User: How does a nanobody grip a site made of a polar loop, exposed strand backbone and a charged helix, where water competes for every hydrogen bond? The target is a pathogenicity island protein.

Target sequence: MKNIQSKLIDYIKDNAGTSFVEIEKVFDENGFDYKGQGAYTSLENSNIVFWYGWNKQAFDVVSELVNDGVIEMKQCESIIYMVDGKGLNFPILKSDNVDTYHWLPVTFAINKNEKE

Starting nanobody: EVQLVESGGGLVQPGGSLRLSCAASGFTFSKANMYWVRQAPGKGLEWVSEINAKGGLTKYPQSVRGRFTISRDNAKNTLYLQMNSLRPEDTAVYYCAKPNRGFHVLGDLSYLDVRGQGTLVTVSS

Predicted complex (target, then binder):
């Protein structure tokens, strides 16, 4: 876990606004198995899905960095993922008050107030 | 320390009602999606209900839809389950739960933090 997190931090430092698709490329380049049937969702509403198709260990790589304040997760336009060639097959989130699965596209950057 | 304390269970006749409570502490309750799950004797955990952090969105499996109502009071850090028209099949230990991180397999309970002792509901003549 720590080696792949270091590789991910290095990538994000050089590529502010990193998508989940770009993280998959980092995982692939380092032989890290991320594929699964899990989702990363909002703690406030489980119908708000950030990404799908990873295993628990892979999402832990990202969620630990977010929770520790090393990287920040920000909403982005879905076009970022269209350029990357991959997105989720859910409606795009327009308001938080949804009762079916919706995709909220996000990207990652190094937290402004943290050194990592 | 995270604490989830369930109460309100008991023995009730078929067709009866109970209201369960869950007192929460040690985390920001008002920002957490919350759940009721249950475990019947000799069975695994079964999802019973879900409510978003703001309290406006609820979900139920078909087995309890129309009979159970989840609610929350964010000022009191308390989650509720109103159970009406109870059936013998509802006999179980009921637990409240919060998400661990935001990871889950969609439709799977493996991401839930179930740490209370639960409250026993027995529906019997």
């Amino acid at each position: 876990m720590k080696n792949i997190q270091s590789k991910l931090i290095d990538y994000i430092k050089d590529n502010a606004g990193t998508s989940f698709v770009e993280i998959e490329k980092v995982f692939d380049e380092n032989g890290f198995d991320y594929k699964g049937q899990g989702a990363y969702t909002s703690l406030e509403n489980s119908n708000i899905v950030f990404w799908y198709g990873w295993n628990k260990q892979a999402f832990d790589v990202v969620s630990e960095l977010v929770n520790d304040g090393v990287i920040e997760m920000k909403q982005c336009e879905s076009i970022i993922y269209m350029v990357d060639g991959k997105g989720l097959n859910f409606p795009i989130l327009k308001s938080d008050n949804v009762d079916t699965y919706h995709w909220l596209p996000v990207t990652f950057a190094i937290n402004k107030n943290e050194k990592e | 320390e995270v604490q989830l304390v369930e109460s309100g269970g008991g023995l009730v006749q078929p067709g009866g009602s109970l209201r369960l409570s869950c007192a929460a502490s040690g985390f920001t309750f008002s920002k957490a999606n919350m759940y009721w799950v249950r475990q019947a004797p000799g069975k695994g955990l079964e999802w019973v209900s879900e409510i978003n952090a703001k309290g406006g969105l609820t979900k139920y499996p078909q087995s309890v839809r129309g009979r159970f109502t989840i609610s929350r009071d964010n000022a009191k850090n308390t989650l509720y389950l109103q159970m009406n028209s109870l059936r013998p099949e509802d006999t179980a230990v009921y637990y409240c739960a919060k998400p661990n991180r935001g990871f889950h397999v969609l439709g799977d309970l493996s991401y839930l933090d179930v740490r209370g002792q639960g409250t026993l509901v027995t529906v019997s003549s």

Advisor: It has to replace that water with well-placed partners and bury what nonpolar surface it can. Here CDR1 and CDR2 meet the target loop from Leu43 to Asn47, while CDR3 pairs with the target's backbone at Ala39 and Thr41. Numbering is sequential along each chain, not by an antibody scheme. All structures and binding effects are computed, not measured.

User: Any binding penalty from E50D/N52D?

Advisor: Yes, a predicted penalty. In CDR2, Glu50 hydrogen-bonds to target Ser46 and Asn52 rests against target Asn45. The variant has no reliable pose. Shortening one side chain or charging the other could be responsible. The starting design remains the baseline.

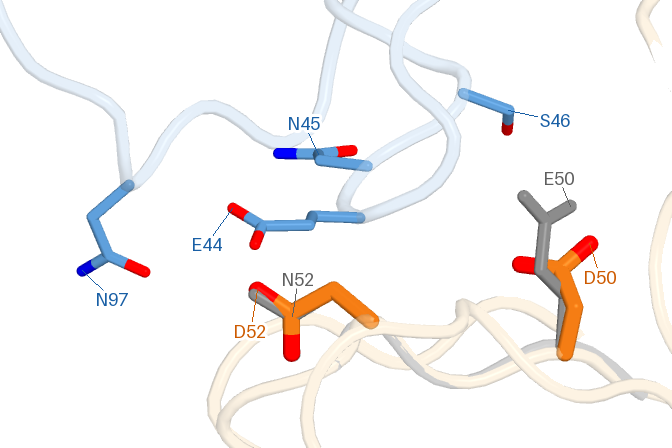
E50D/N52D is laid onto the earlier pose, with old side chains gray, new ones orange and target residues Glu44, Asn45, Ser46 and Asn97 blue. The close-ups each come from a single predicted structure, whose polar contacts are dashed; the text goes by what most predictions agree on, which may be fewer bonds.

User: I only have budget for variants that improve binding. Does N52Q qualify?

Advisor: It doesn't; predicted binding goes down. Glutamine keeps the amide but adds a carbon, and the binder can no longer be placed with confidence. Space beside target Asn45 may be limited.

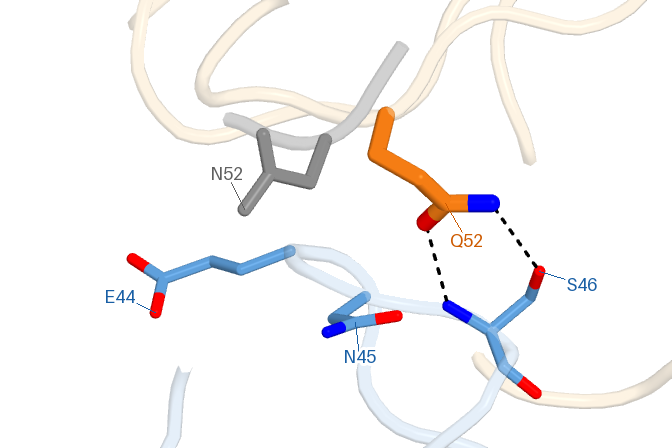
N52Q is shown with target Glu44, Asn45 and Ser46.

User: Tell me whether N52H gains or loses affinity.

Advisor: It loses predicted affinity. A ring replaces the amide against target Asn45, and the pose is again uncertain. Together with glutamine, this suggests that the loop suits asparagine's compact shape.

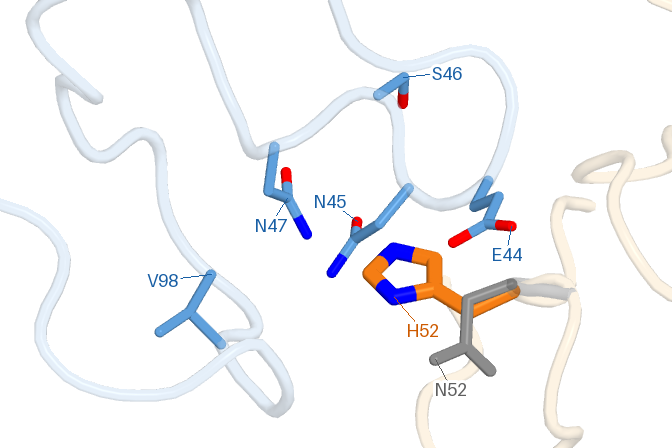
N52H is laid onto the earlier pose beside target Asn45, Ser46, Asn47 and Val98.

User: For R101H, which way does binding move?

Advisor: Neither way appreciably, as modelled. In this baseline, CDR3's Arg101 only grazes the target, including helix residues Asp60, Ser63 and Glu64. Histidine merely brushes target Leu43 and Lys56, so little seems gained or lost. Arg101 stays.

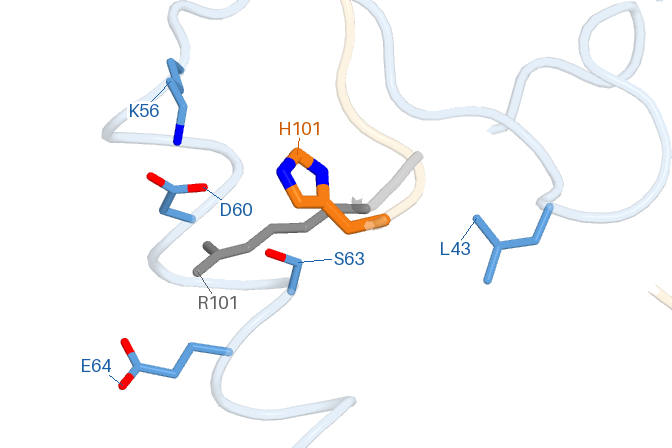
R101H is shown with target Leu43, Lys56, Asp60 and Ser63.

User: How does K59Y/F103N affect the thermodynamic favourability of binding?

Advisor: It is predicted to go down. Lys59 in CDR2 hydrogen-bonds to target Asn47, and Phe103 in CDR3 nestles against target Gly38, Asn55, Lys56 and Phe59. No dependable pose emerges for the variant. Losing the phenyl ring is a plausible cost, but so is losing the lysine's bond.

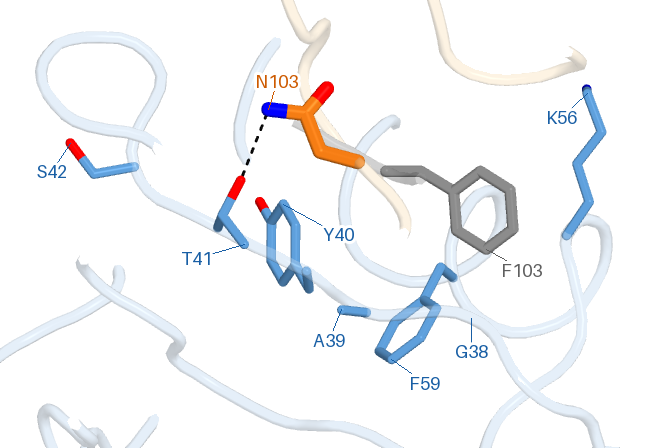
F103N is shown with target Gly38, Lys56 and Phe59.

User: Does F103T/G107R make the binder stickier?

Advisor: No, less sticky in the prediction, with an unresolved pose. Threonine probably cannot cover the surface that Phe103 does, while arginine adds bulk and charge where CDR3's Gly107 skims target Tyr101. The trial cannot separate these effects.

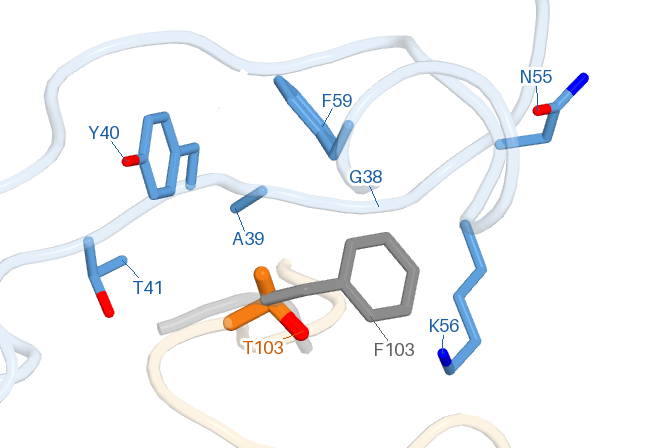
F103T is shown with target Gly38, Asn55, Lys56 and Phe59.

User: Any binding penalty from L57G/P99G?

Advisor: Yes, a computed penalty. Leu57 in CDR2 lies against target Asn97 and Val98, and Pro99 in CDR3 against target Leu43. Glycines remove nonpolar surface and may loosen both loops, though the variant's pose is too uncertain to show this.

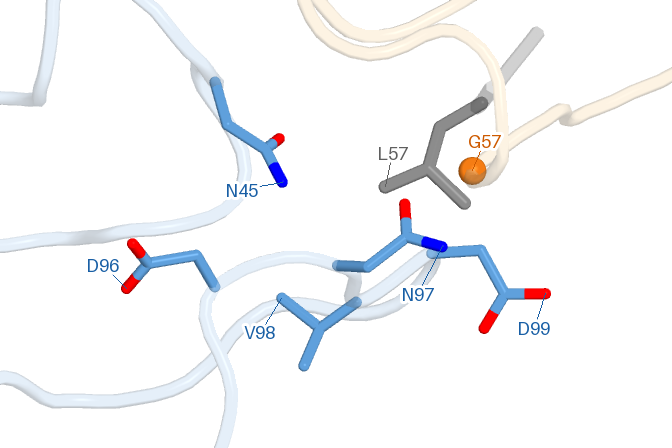
L57G is shown with target Asn97, Val98 and Asp99.

User: Does N33T earn a place in my budget?

Advisor: It does; predicted binding goes up sharply. Asn33 in CDR1 has a backbone-to-backbone hydrogen bond with target Leu43 and leans on target Glu44. Threonine keeps that bond and adds hydrogen bonds to the target's backbone at Leu43, Glu44 and Asn45. Its hydroxyl, held close to the main chain, apparently satisfies loop groups that lose water on binding. This becomes the baseline.

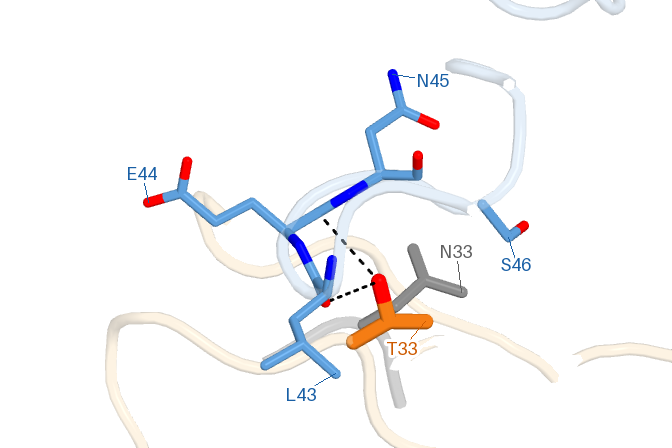
N33T is shown with target Leu43, Glu44, Asn45 and Ser46.

User: Does A53Y gain or lose affinity?

Advisor: It loses a great deal of predicted affinity. Ala53 in CDR2 sits against target Glu44, their backbones hydrogen-bonded. The tyrosine variant finds no convincing pose, probably because such a close approach leaves no room for a ring.

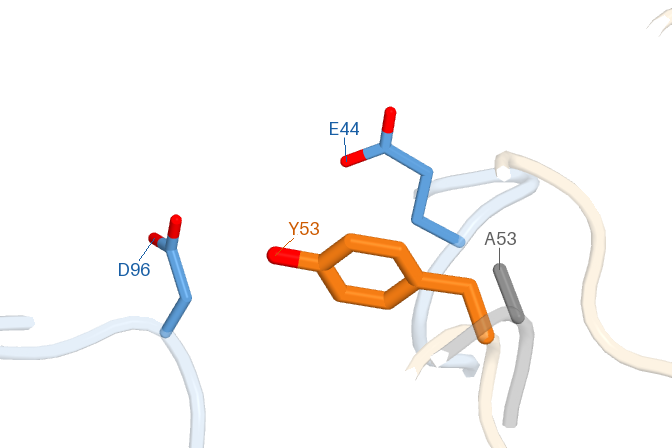
A53Y is shown with target Glu44 and Asp96.

User: For L57W/G102Q, indicate the direction of any change.

Advisor: Steeply downward, by prediction. Tryptophan enlarges the side chain facing target Asn97 and Val98, and glutamine adds one where CDR3's Gly102 bonds through its backbone to target Thr41. Either could crowd the interface, and there is no trustworthy pose to decide between them.

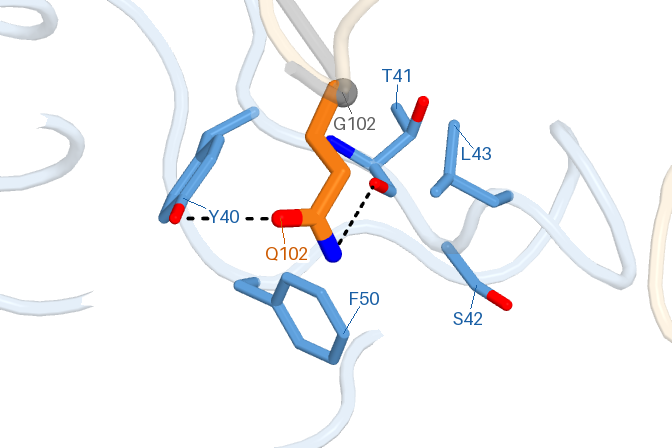
G102Q is shown with target Tyr40, Thr41, Ser42 and Leu43.

User: How is the favourability of binding affected by G56D/L109P?

Advisor: It goes up in the calculation. Neither Gly56 in CDR2 nor Leu109 in CDR3 has a lasting target contact. Afterwards, Asp56 just reaches target Asn97 and Pro109 still has none, so contacts don't explain the gain. Proline might stiffen CDR3, but neither edit can be credited alone. Both join the baseline.

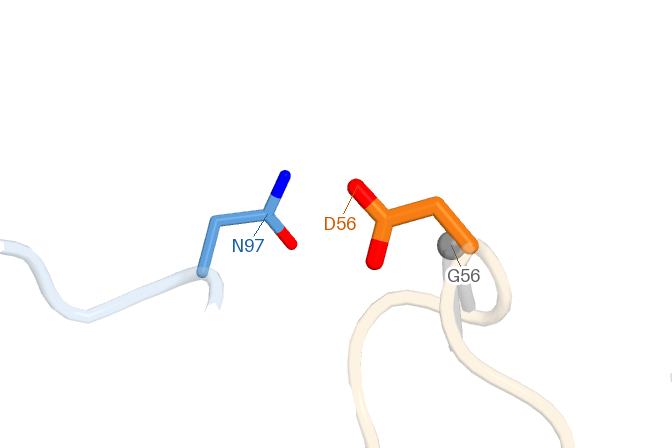
G56D is shown with target Asn97.

User: Does G102S make it stickier?

Advisor: No, it is expected to be less sticky. Serine gains a hydrogen bond to target Asp60, but glycine's backbone bonds to target Thr41 disappear. Even a small side chain seems to disturb this pairing, so Gly102 stays.

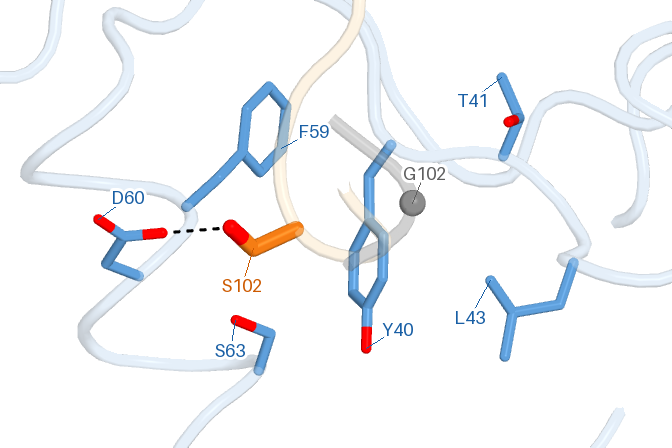
G102S is shown with target Thr41, Phe59 and Asp60.

User: Any penalty from A32T?

Advisor: None; it's a predicted bonus. This CDR1 residue only brushes target Leu43, whether alanine or threonine. Elsewhere, binder Arg101 gains a hydrogen bond to target Ser63 and settles against Ser63 and Asn67. The benefit may be indirect, with the larger side chain helping to position CDR3. A32T enters the baseline.

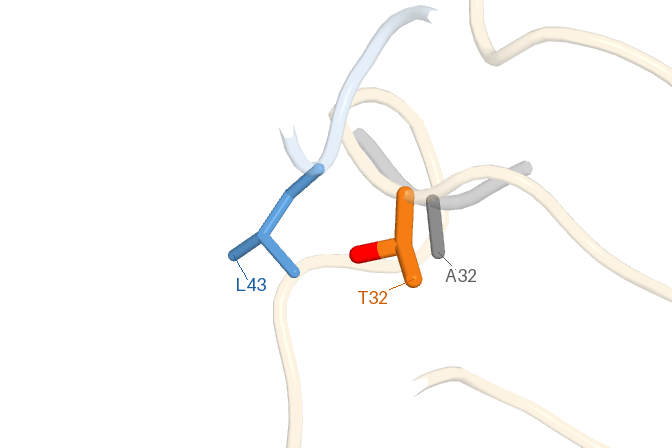
A32T is shown with target Leu43.

User: Does L57R qualify for my budget?

Advisor: It doesn't; modelled binding goes down. Arginine hydrogen-bonds to target Asn97 and forms a salt bridge with target Asp99, but gives up leucine's contact with Val98. The new polar bonds may not repay the lost nonpolar packing and the cost of stripping water from charges.

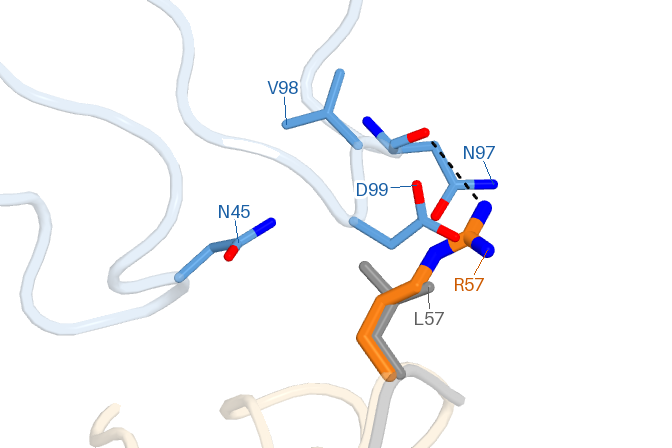
L57R is shown with target Asn97, Val98 and Asp99.

User: Tell me whether R101G gains or loses affinity.

Advisor: It loses heavily in the prediction. In the current baseline, Arg101 forms a salt bridge with target Asp60 besides engaging Ser63 and Asn67. Glycine has only faint contact with target Tyr40 and Leu43, and binder Tyr111 also comes off target Lys56. Histidine was probably tolerated earlier because arginine was hardly engaged in that baseline.

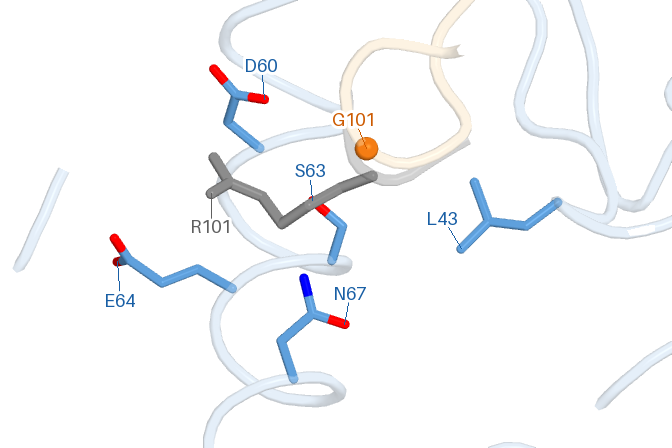
R101G is shown with target Asp60, Ser63 and Asn67.

User: For R101D, what is the direction of any change?

Advisor: Downward: predicted binding deteriorates. Aspartate loses arginine's bonds to target Asp60 and Ser63 and brings negative charge toward an acidic helix face. Binder Tyr111 again leaves target Lys56. However, binder Tyr35 gains a hydrogen bond to target Ser46, and binder Leu106 meets target Ala39 and Tyr52, which may be why the loss is smaller than with glycine.

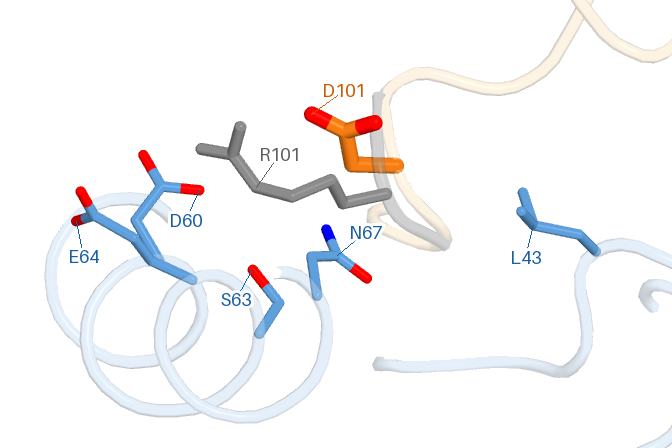
R101D is shown with target Asp60, Ser63, Glu64 and Asn67.

User: Which design ranks best overall?

Advisor: The one carrying A32T/N33T/G56D/L109P, which is predicted to bind far better than the start and has a confidently modelled interface.

Its sequence: EVQLVESGGGLVQPGGSLRLSCAASGFTFSKTTMYWVRQAPGKGLEWVSEINAKGDLTKYPQSVRGRFTISRDNAKNTLYLQMNSLRPEDTAVYYCAKPNRGFHVLGDPSYLDVRGQGTLVTVSS

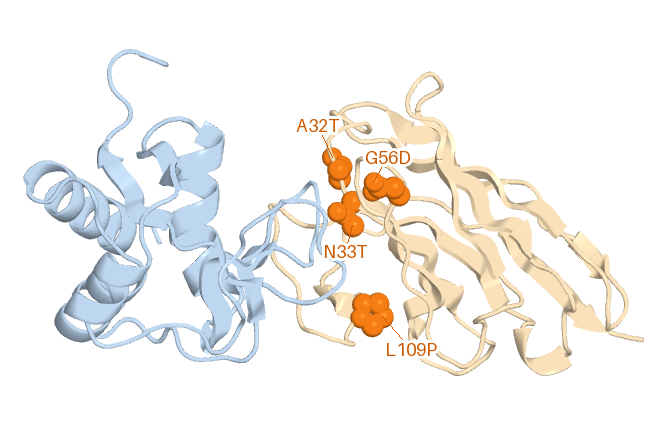
The whole final complex shows the target in pale blue and the binder in pale orange, with side chains that differ from the start as orange spheres.

User: What does this target want from a binder?

Advisor: The predictions favor small residues that reach its backbone: Thr33 and Ala53 at the target's Leu43 to Asn45 loop, and Gly102 at target Thr41, with binder His104 extending the pairing to target Ala39. At the helix, they favor a long, positive Arg101 facing target Asp60 and Ser63, apparently helped by binder Thr32. In CDR2, they prefer compact Asn52 and nonpolar Leu57, the latter against target Val98.

Binder Glu50 and Lys59 supply hydrogen bonds, and Pro99 and aromatic Phe103 supply packing, though each is changed only alongside another edit. Binder Asp56 and Pro109 are likewise supported only as a pair.

On the binder, the predictions argue against extra bulk at 52 or 53, a side chain at 102, glycine or aspartate at 101, and trading leucine's packing at 57 for a salt bridge.